# Nanobody replacements against a Tistrella PqqD family protein

The target was a PqqD family protein from Tistrella.

Target sequence: MGKRVVIPDDVLCQIIGETVVIFDVRSGEYLALDGVGARFWQLCQEDGDLNKAVAVLLQEYEVGEETLRADIAELVDELAAARVLTVTEA

Starting nanobody (numbered sequentially, not by an antibody scheme): EVQLVESGGGLVQPGGSLRLSCAASGYSLSRYTVGWYRQAPGKGREFVAAIDSGGSTEYADSVKGRFTISRDNSKNTVYLQMNSLRAEDTAVYYCAARHPFMSTFQYWGQGTQVTVSS

Structure prediction before any mutation:
């Protein structure tokens, strides 16, 4: 996982407590992240380096590294399929 | 592409049983929360049952004791066993799945009709 993510400028989101609600203008649909997913999104808003985001999450949550990396990779695939983030190579 | 396909619906008499299946293709359900919802004509979708990746289950009060949700990760399939069916159980039943880090369901099946005729 040496990849980066970028949140496109036309993706709208709002943070409500620990929940991130993301609006896809093109589809008119919403999706929402909470817990680890919401924190991951916030980290990506600051810095798109996936390894750095995982390192922060490992410090903040009681979770195994291998499990977290697999869950994050799947989450990234879901968010990219929804066109609310883009995966690039670092 | 992820696709959810429900099967096992049909016509059944009151008191009868059906088992619904939700099979996924294009993705593994093993780490996803899977739920069943139902919708009668002219009404909104109603929660029926859900099972998370750890096997924990939740049921709507109206179906507790009659319906059982289970998963078989080796077949990438989730089941809804429906016993003691009643006329008010008549609906289209939908399977849905969400990633554990999401609070919204991203994948929905096309639905399977369950009709309980009195």
């Amino acid at each position: 996982m040496g990849k980066r993510v970028v949140i496109p400028d036309d993706v709208l989101c709002q943070i409500i407590g620990e929940t991130v609600v993301i609006f896809d203008v093109r589809s008119g649909e919403y999706l929402a992240l909470d817990g680890v997913g919401a924190r991951f999104w916030q980290l990506c808003q600051e810095d798109g380096d996936l390894n750095k985001a995982v390192a922060v999450l490992l410090q903040e949550y009681e979770v195994g590294e291998e499990t977290l990396r697999a869950d994050i990779a799947e989450l990234v695939d879901e968010l990219a399929a929804a066109r609310v983030l883009t995966v690039t190579e670092a | 592409e992820v696709q959810l396909v429900e099967s096992g619906g049909g016509l059944v008499q009151p008191g009868g049983s059906l088992r619904l299946s939700c099979a996924a293709s294009g993705y593994s359900l093993s780490r996803y929360t899977v739920g069943w919802y139902r919708q009668a004509p002219g009404k909104g979708r109603e929660f029926v049952a859900a099972i998370d990746s750890g096997g924990s289950t939740e049921y709507a009060d109206s179906v507790k004791g009659r319906f059982t949700i289970s998963r078989d990760n080796s077949k990438n399939t989730v089941y809804l066993q429906m016993n003691s069916l009643r006329a008010e159980d008549t609906a289209v039943y939908y399977c849905a799945a969400r990633h554990p880090f999401m609070s919204t369901f991203q994948y929905w099946g096309q639905g399977t009709q369950v009709t309980v005729s009195s």

All structures and binding effects here were predicted from computer-built complexes, and none was measured.

## Met102→Gly

With Met102→Gly introduced, predicted affinity fell sharply relative to the template, the best design so far and at this point the starting nanobody. In the binder's CDR3, Met102 had rested against the target's strand residues Leu31 and Leu33 and helical Leu75. The glycine candidate could not be placed reliably, probably because it left these leucines without a nonpolar partner and loosened the loop. It was discarded.

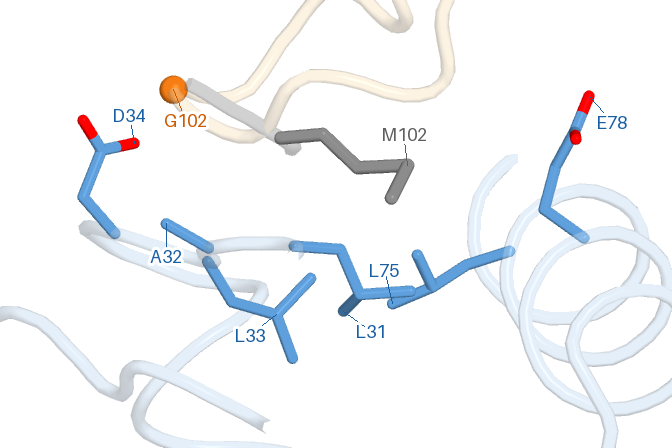
Met102→Gly overlaid on the template's pose near target Leu31, Leu33 and Leu75, with the old side chain gray, the new residue orange and target residues blue. The close-ups each come from a single predicted structure, whose polar contacts are dashed; the discussion ignores those that don't recur across predictions.

## Tyr27→Thr and Ser103→Ile

The candidate with Tyr27→Thr and Ser103→Ile was predicted to bind about as well as the template. In CDR1, Tyr27 had only grazed target Glu74, and threonine made no lasting contact. In CDR3, Ile103 kept serine's backbone hydrogen bond to target Ala32 and added packing against Thr19, Ala32, Leu33 and Asp34. The extra contact brought no net benefit in this pairing, and the template stayed.

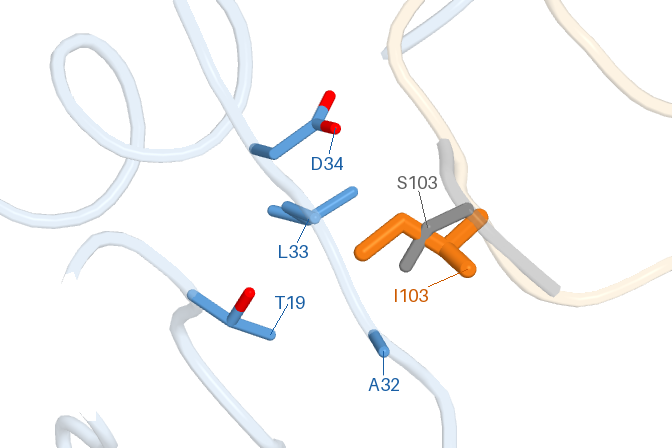
Ser103→Ile beside target Thr19, Ala32, Leu33 and Asp34.

## His99→Asn and Ser103→Leu

The binder bearing His99→Asn and Ser103→Leu fell far short of the template in predicted binding and was dropped. CDR3's His99 had hydrogen-bonded to the backbone of target Asp71 and lain against Asp71, Glu74 and Leu75, while Ser103 had paired with the Ala32 backbone. No dependable binding arrangement emerged. Since position 103 had accepted isoleucine, losing the histidine ring was the likelier cause, though the replacements were not separated.

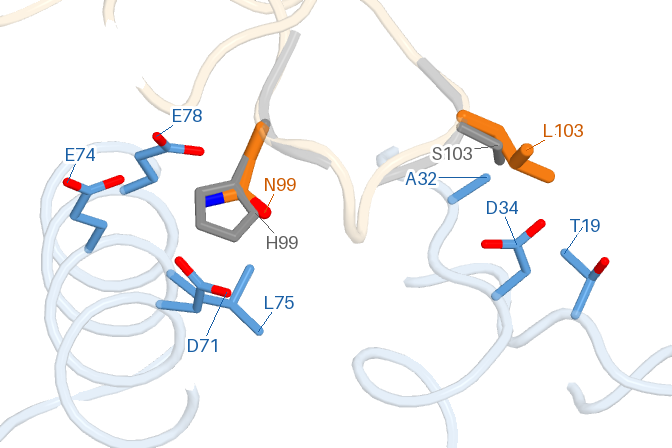
His99→Asn and Ser103→Leu with target Ala32, Asp71, Glu74 and Leu75.

## Arg31→Phe and His99→Lys

The Arg31→Phe, His99→Lys candidate was expected to bind much less tightly than the template and was set aside. CDR1's Arg31 had formed salt bridges with Asp71 and Glu74 on the target helix, which phenylalanine could not do. Lysine offered charge at position 99 but lacked histidine's flat ring. The model found no convincing placement, and either loss could have been responsible.

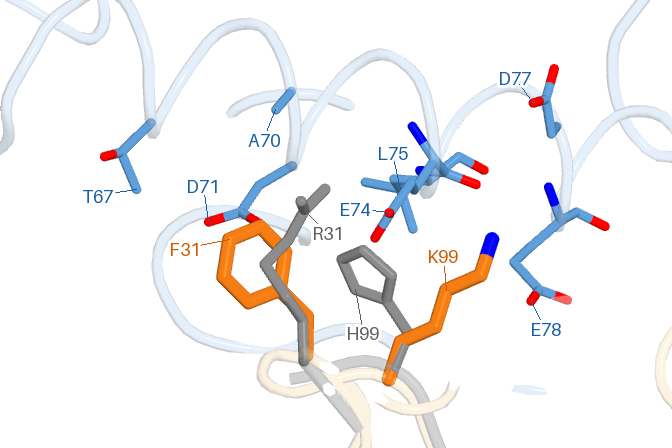
Arg31→Phe and His99→Lys overlaid on the template's pose near target Asp71, Glu74 and Leu75.

## Tyr27→Arg and Thr33→Val

The modeled complex suggested that Tyr27→Arg with Thr33→Val tightened binding. Where tyrosine had brushed target Glu74, Arg27 formed a salt bridge with Glu78, a reasonable match for this acidic helix. Neither threonine nor valine at CDR1 position 33 held a contact with the target, so any effect there was presumably indirect. The gain belonged to the pair, and this candidate became the template.

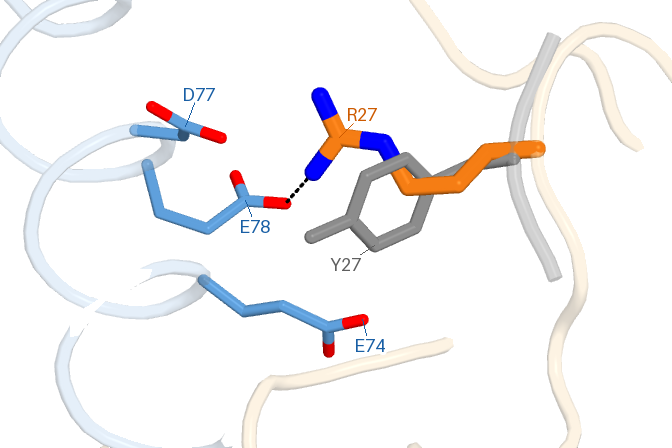
Tyr27→Arg near target Glu74, Asp77 and Glu78.

## Thr104→Pro

Set against the new template, Thr104→Pro was the weaker predicted binder and was not kept. CDR3's Thr104 had packed against target Leu31 and Ala32 and hydrogen-bonded to the Ala32 backbone. Proline, which has neither a hydroxyl nor a backbone NH, only skimmed Tyr30 and Leu31. Binder Arg27 gained a salt bridge to target Glu74, but Phe101 lost touch with target Leu68. The weakened hold on the strand probably explained the decline.

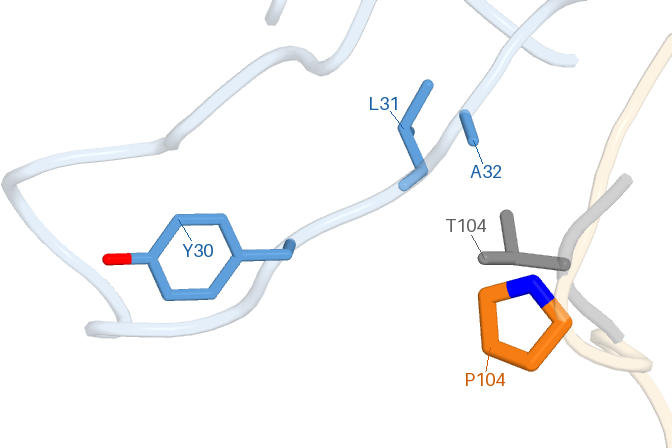
Thr104→Pro beside target Tyr30, Leu31 and Ala32.

## Gln106→Arg

With Gln106→Arg introduced, predicted affinity held steady. CDR3's Gln106 had made only glancing contact with target Leu31 and Glu78, whereas arginine packed against Leu31 and formed a salt bridge with Glu78. That acid already had binder Arg27 as a partner, so another may have added little. The template was unchanged.

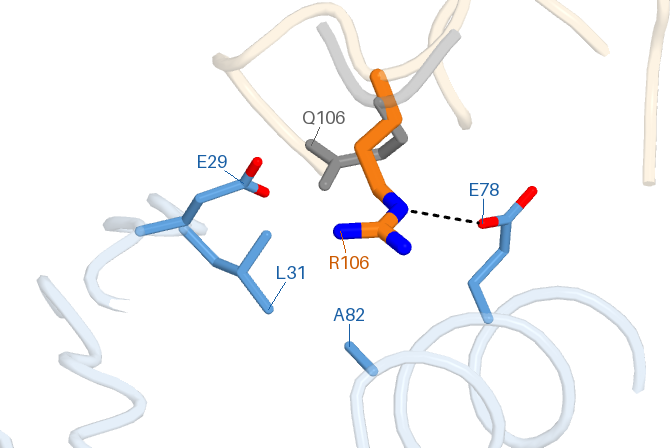
Gln106→Arg near target Leu31 and Glu78.

## Arg31→Asn and Thr104→Phe

The candidate with Arg31→Asn and Thr104→Phe was predicted to bind less avidly than the template and was rejected. Asn31 replaced arginine's salt bridge to target Asp71 with neutral hydrogen bonds to Asp71 and Glu74. Phe104 lay against target Tyr30 and Ala32 but gave up Leu31 and the hydrogen bond to the Ala32 backbone. New hydrogen bonds from binder Ser103 to target Asp34 and from Gln106 to target Glu78 did not compensate. As with proline at 104, binder Phe101 slipped off target Leu68, hinting that Thr104 helped seat the loop, though the lost charge could also have mattered.

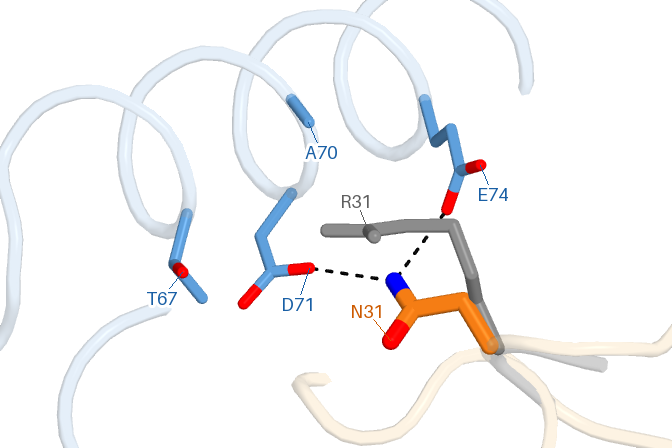
Arg31→Asn near target Asp71 and Glu74.

## Tyr32→Leu and Phe101→Ala

The binder bearing Tyr32→Leu and Phe101→Ala badly underperformed the template in the predictions and was discarded. CDR1's Tyr32 had packed against target Glu78 and hydrogen-bonded to it. CDR3's Phe101 had sat among the target's helical residues Val36, Gly37, Leu68, Asp71, Ile72 and Leu75, with its backbone bonded to that of loop residue Asp34. The candidate had no trustworthy pose, plausibly because alanine could not fill this largely hydrophobic pocket, although Leu32 may have contributed.

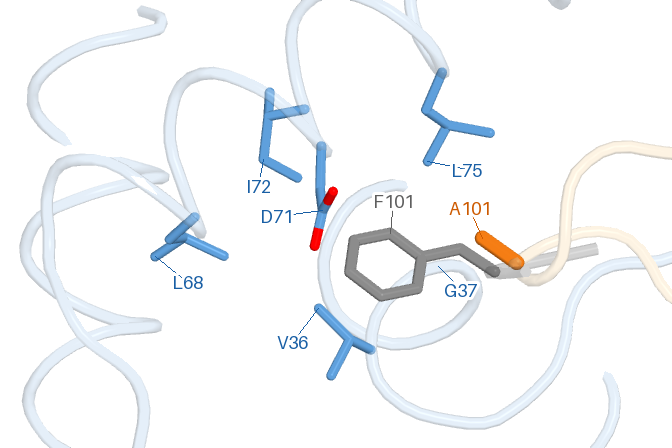
Phe101→Ala amid target Val36, Gly37, Leu68, Asp71, Ile72 and Leu75.

## Phe101→Gly and Met102→Leu

Phe101→Gly together with Met102→Leu was expected to bind far less tightly, so the template stayed. In the template, Met102 lay against target Leu33, Leu75, Glu78 and Leu79. Leucine preserved its nonpolar character, but glycine removed the neighboring ring entirely, and the binder's position became uncertain. The emptied pocket was the more plausible cause, leaving the merit of Leu102 unknown.

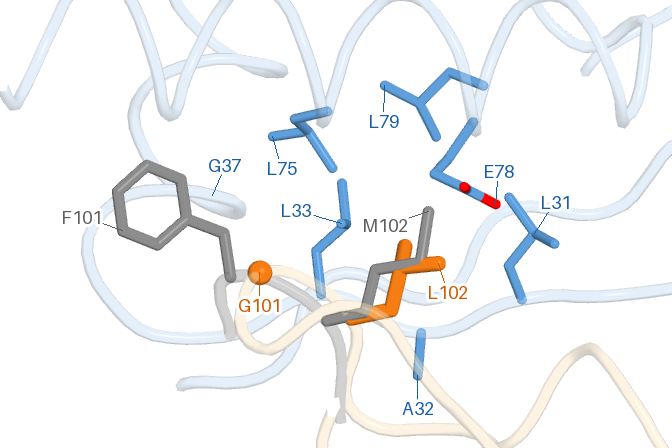
Phe101→Gly and Met102→Leu near target Leu33, Gly37, Leu75 and Leu79.

## Tyr32→Asn

The modeled complex suggested that Tyr32→Asn did not appreciably change binding. Tyrosine's hydrogen bond and packing with target Glu78 disappeared, and asparagine found no regular partner. Those contacts therefore seemed dispensable, which pointed to Phe101→Ala as the main problem in the earlier pair containing Leu32. The replacement was not adopted.

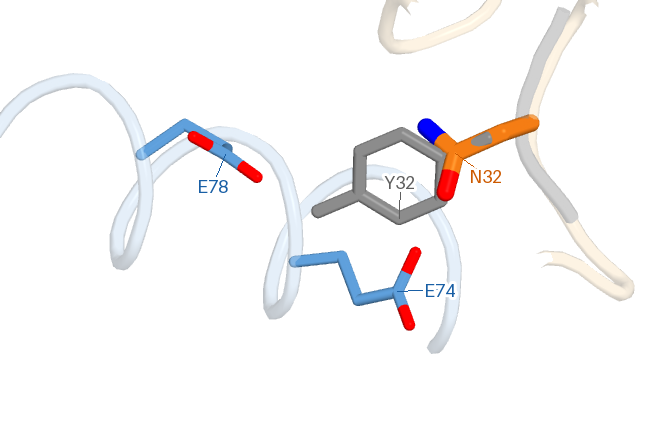
Tyr32→Asn near target Glu74 and Glu78.

## Tyr32→Phe and Phe101→Ile

Between the Tyr32→Phe, Phe101→Ile candidate and the template, the candidate was much the weaker predicted binder and was dropped. It could not be docked with any certainty. Phe32 lacked only the hydroxyl that had bonded to target Glu78, an interaction already found expendable. Suspicion thus fell on Ile101, which was hydrophobic but probably too short and branched to reproduce the ring's fit between target Val36, Leu68 and Ile72.

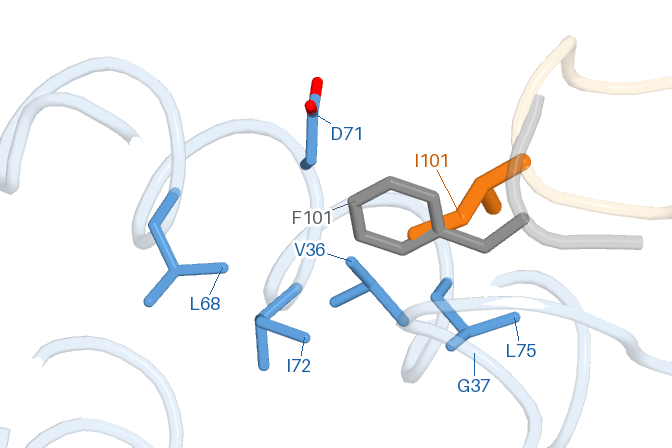
Phe101→Ile amid target Val36, Leu68, Ile72 and Leu75.

## Gln106→Lys

With Gln106→Lys introduced, predicted affinity fell, and the template was retained. Like glutamine, lysine only brushed target Leu31 and Glu78, now also grazing Glu29 and Ala82, and it lacked the salt bridge that arginine had made here. Binder Arg27 switched from target Glu78 to Glu74, Tyr32 also engaged Glu74, and Thr104 left target Leu31. Lysine apparently disturbed its neighbors without securing a contact of its own.

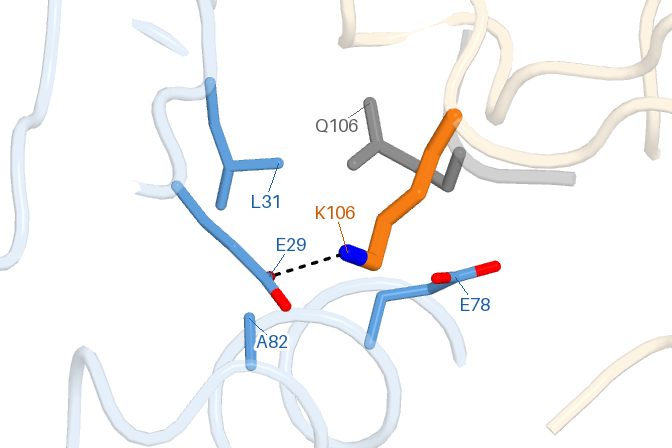
Gln106→Lys near target Glu29, Leu31, Glu78 and Ala82.

## Arg31→Pro and Phe101→Ile

The candidate with Arg31→Pro and Phe101→Ile was predicted to bind far less avidly than the template and was set aside. Proline removed the charge that had paired with target Asp71 and may have distorted CDR1, while isoleucine again displaced the ring from the target's pocket. No credible complex resulted. This matched every other candidate lacking Phe101, so proline's share could not be judged.

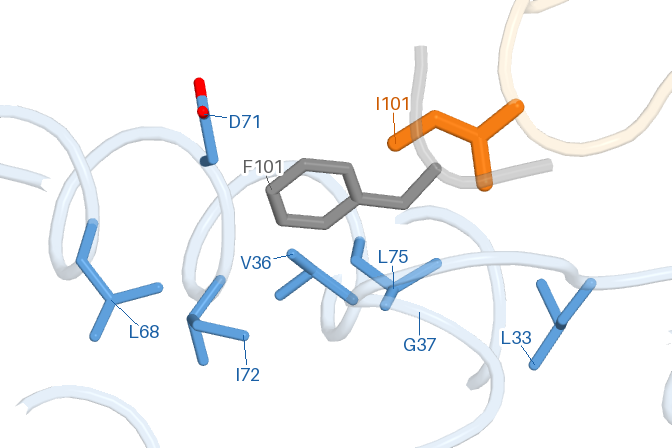
Phe101→Ile near target Leu33, Val36, Leu68 and Ile72.

## His99→Lys

The binder bearing His99→Lys alone performed far below the template in predicted binding and was rejected. Histidine had hydrogen-bonded to the backbone at target Asp71 and Leu75 while packing against both and Glu74. With lysine the binder had no well-defined placement, despite the acids nearby. Together with the asparagine result, this suggested that the site needed histidine's shape and hydrogen-bond geometry more than a positive charge.

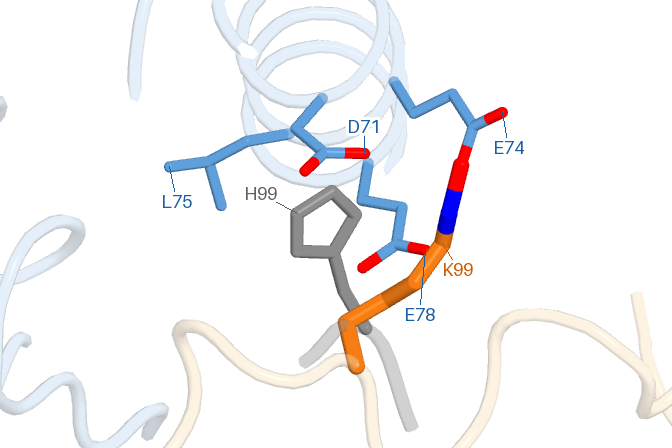
His99→Lys beside target Asp71, Glu74, Leu75 and Glu78.

## Tyr32→Arg and Met102→Phe

The Tyr32→Arg, Met102→Phe candidate was expected to bind less tightly than the template and was not carried forward. Arg32 traded tyrosine's contacts with target Glu78 for salt bridges to Glu74 and Glu78. Phe102 kept target Leu33, Leu75 and Glu78 but touched Leu31 instead of Leu79. Binder Thr104 lost its packing on target Leu31 and Ala32, although Ser103 gained some on Ala32. The rigid ring may have nudged CDR3 along the strand, but neither replacement was tested alone.

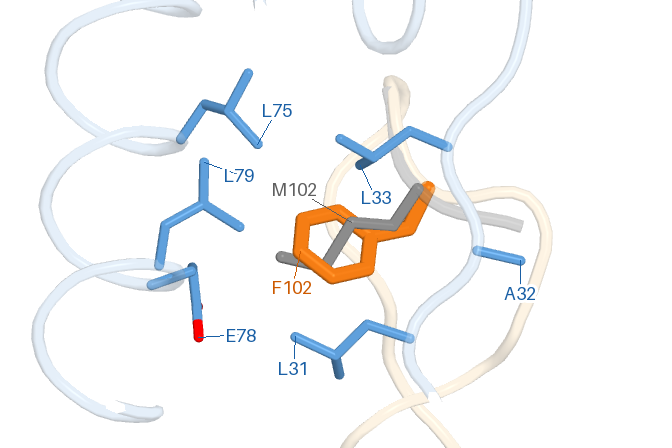
Met102→Phe among target Leu31, Leu33, Leu75 and Leu79.

## Tyr32→Lys and Tyr107→Phe

The modeled complex suggested that Tyr32→Lys with Tyr107→Phe tightened binding, and this candidate became the template. Lys32 formed salt bridges with target Glu74 and Glu78, where tyrosine had engaged only Glu78. In CDR3, Phe107 still packed against Glu78 without tyrosine's hydrogen bond. Binder His99 gained packing on target Glu78 and Gln106 on target Leu31, while Arg27 lost its salt bridge. Charge pairing may have helped, but Arg32 had made the same bridges in a poorer candidate, so lysine could not be credited alone.

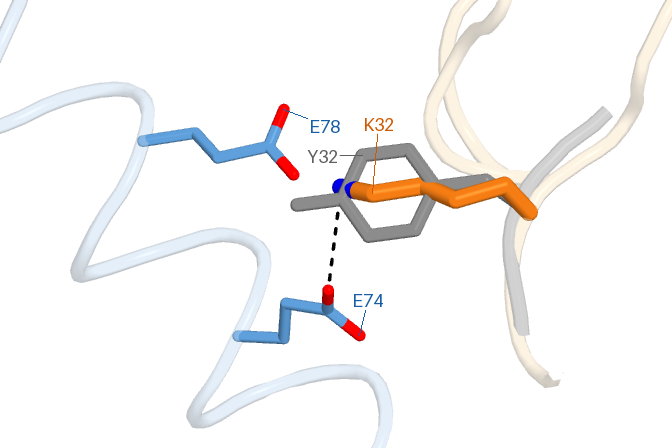
Tyr32→Lys facing target Glu74 and Glu78.

## Arg27→Tyr

Compared with that template, Arg27→Tyr was the tighter predicted binder and was kept. Arg27 had been left without a stable partner, whereas the restored tyrosine packed against target Glu78 and hydrogen-bonded to it. Binder Lys32 released Glu78 but held Glu74, and Met102 gained packing on Glu78. The better residue at 27 thus seemed to depend on its neighbors, since the same tyrosine had hardly reached the target at the start.

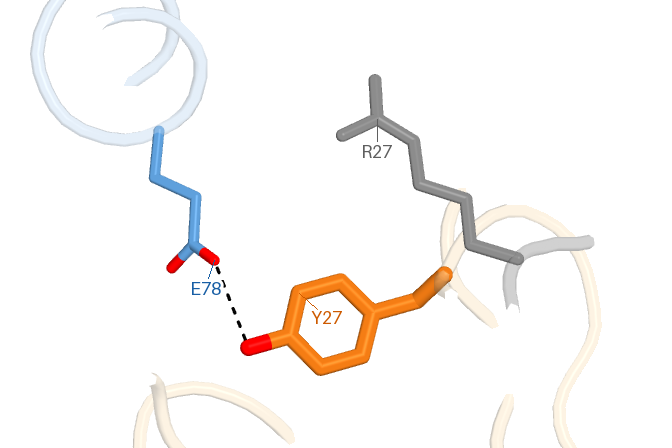
Arg27→Tyr beside target Glu78.

## The final design and what the target favored

This last candidate was the best overall, with a confidently modeled interface and far better predicted binding than the start. It differed from the starting nanobody by Tyr32→Lys, Thr33→Val and Tyr107→Phe.

Final sequence: EVQLVESGGGLVQPGGSLRLSCAASGYSLSRKVVGWYRQAPGKGREFVAAIDSGGSTEYADSVKGRFTISRDNSKNTVYLQMNSLRAEDTAVYYCAARHPFMSTFQFWGQGTQVTVSS

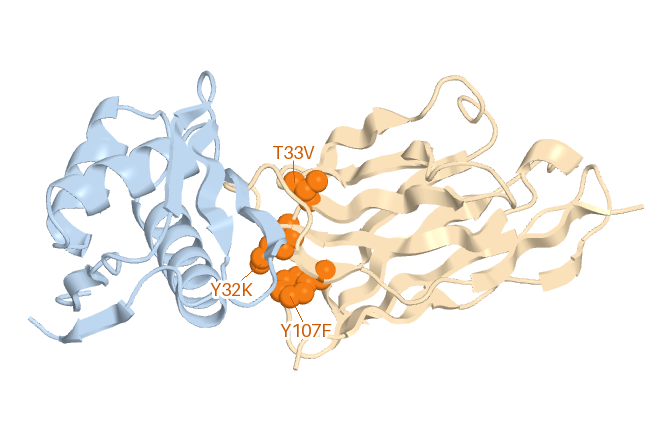
The final complex, with the target pale blue, the binder pale orange and side chains that differ from the start as orange spheres.

The predictions favored a binder anchored by CDR3: histidine at 99 against the target helix at Asp71, an aromatic Phe101 in the pocket around target Val36, Leu68, Ile72 and Leu75, and flexible, nonpolar Met102 against target Leu33 and Leu75. Position 103 bonded to target Ala32 through its backbone and accepted serine or isoleucine, while 104 did best as a small, hydrogen-bonding threonine.

On the target's acidic helix, the predictions favored positive side chains at binder positions 31 and 32, facing Asp71 and Glu74, and tyrosine at 27 against Glu78. Val33 and Phe107 accompanied gains but were never isolated.

The predictions argued against smaller or aliphatic residues at 101, glycine at 102, replacing His99, proline at 104 and lysine at 106. They also gave no support to adding positive charge indiscriminately, since a new salt bridge did not reliably improve computed binding.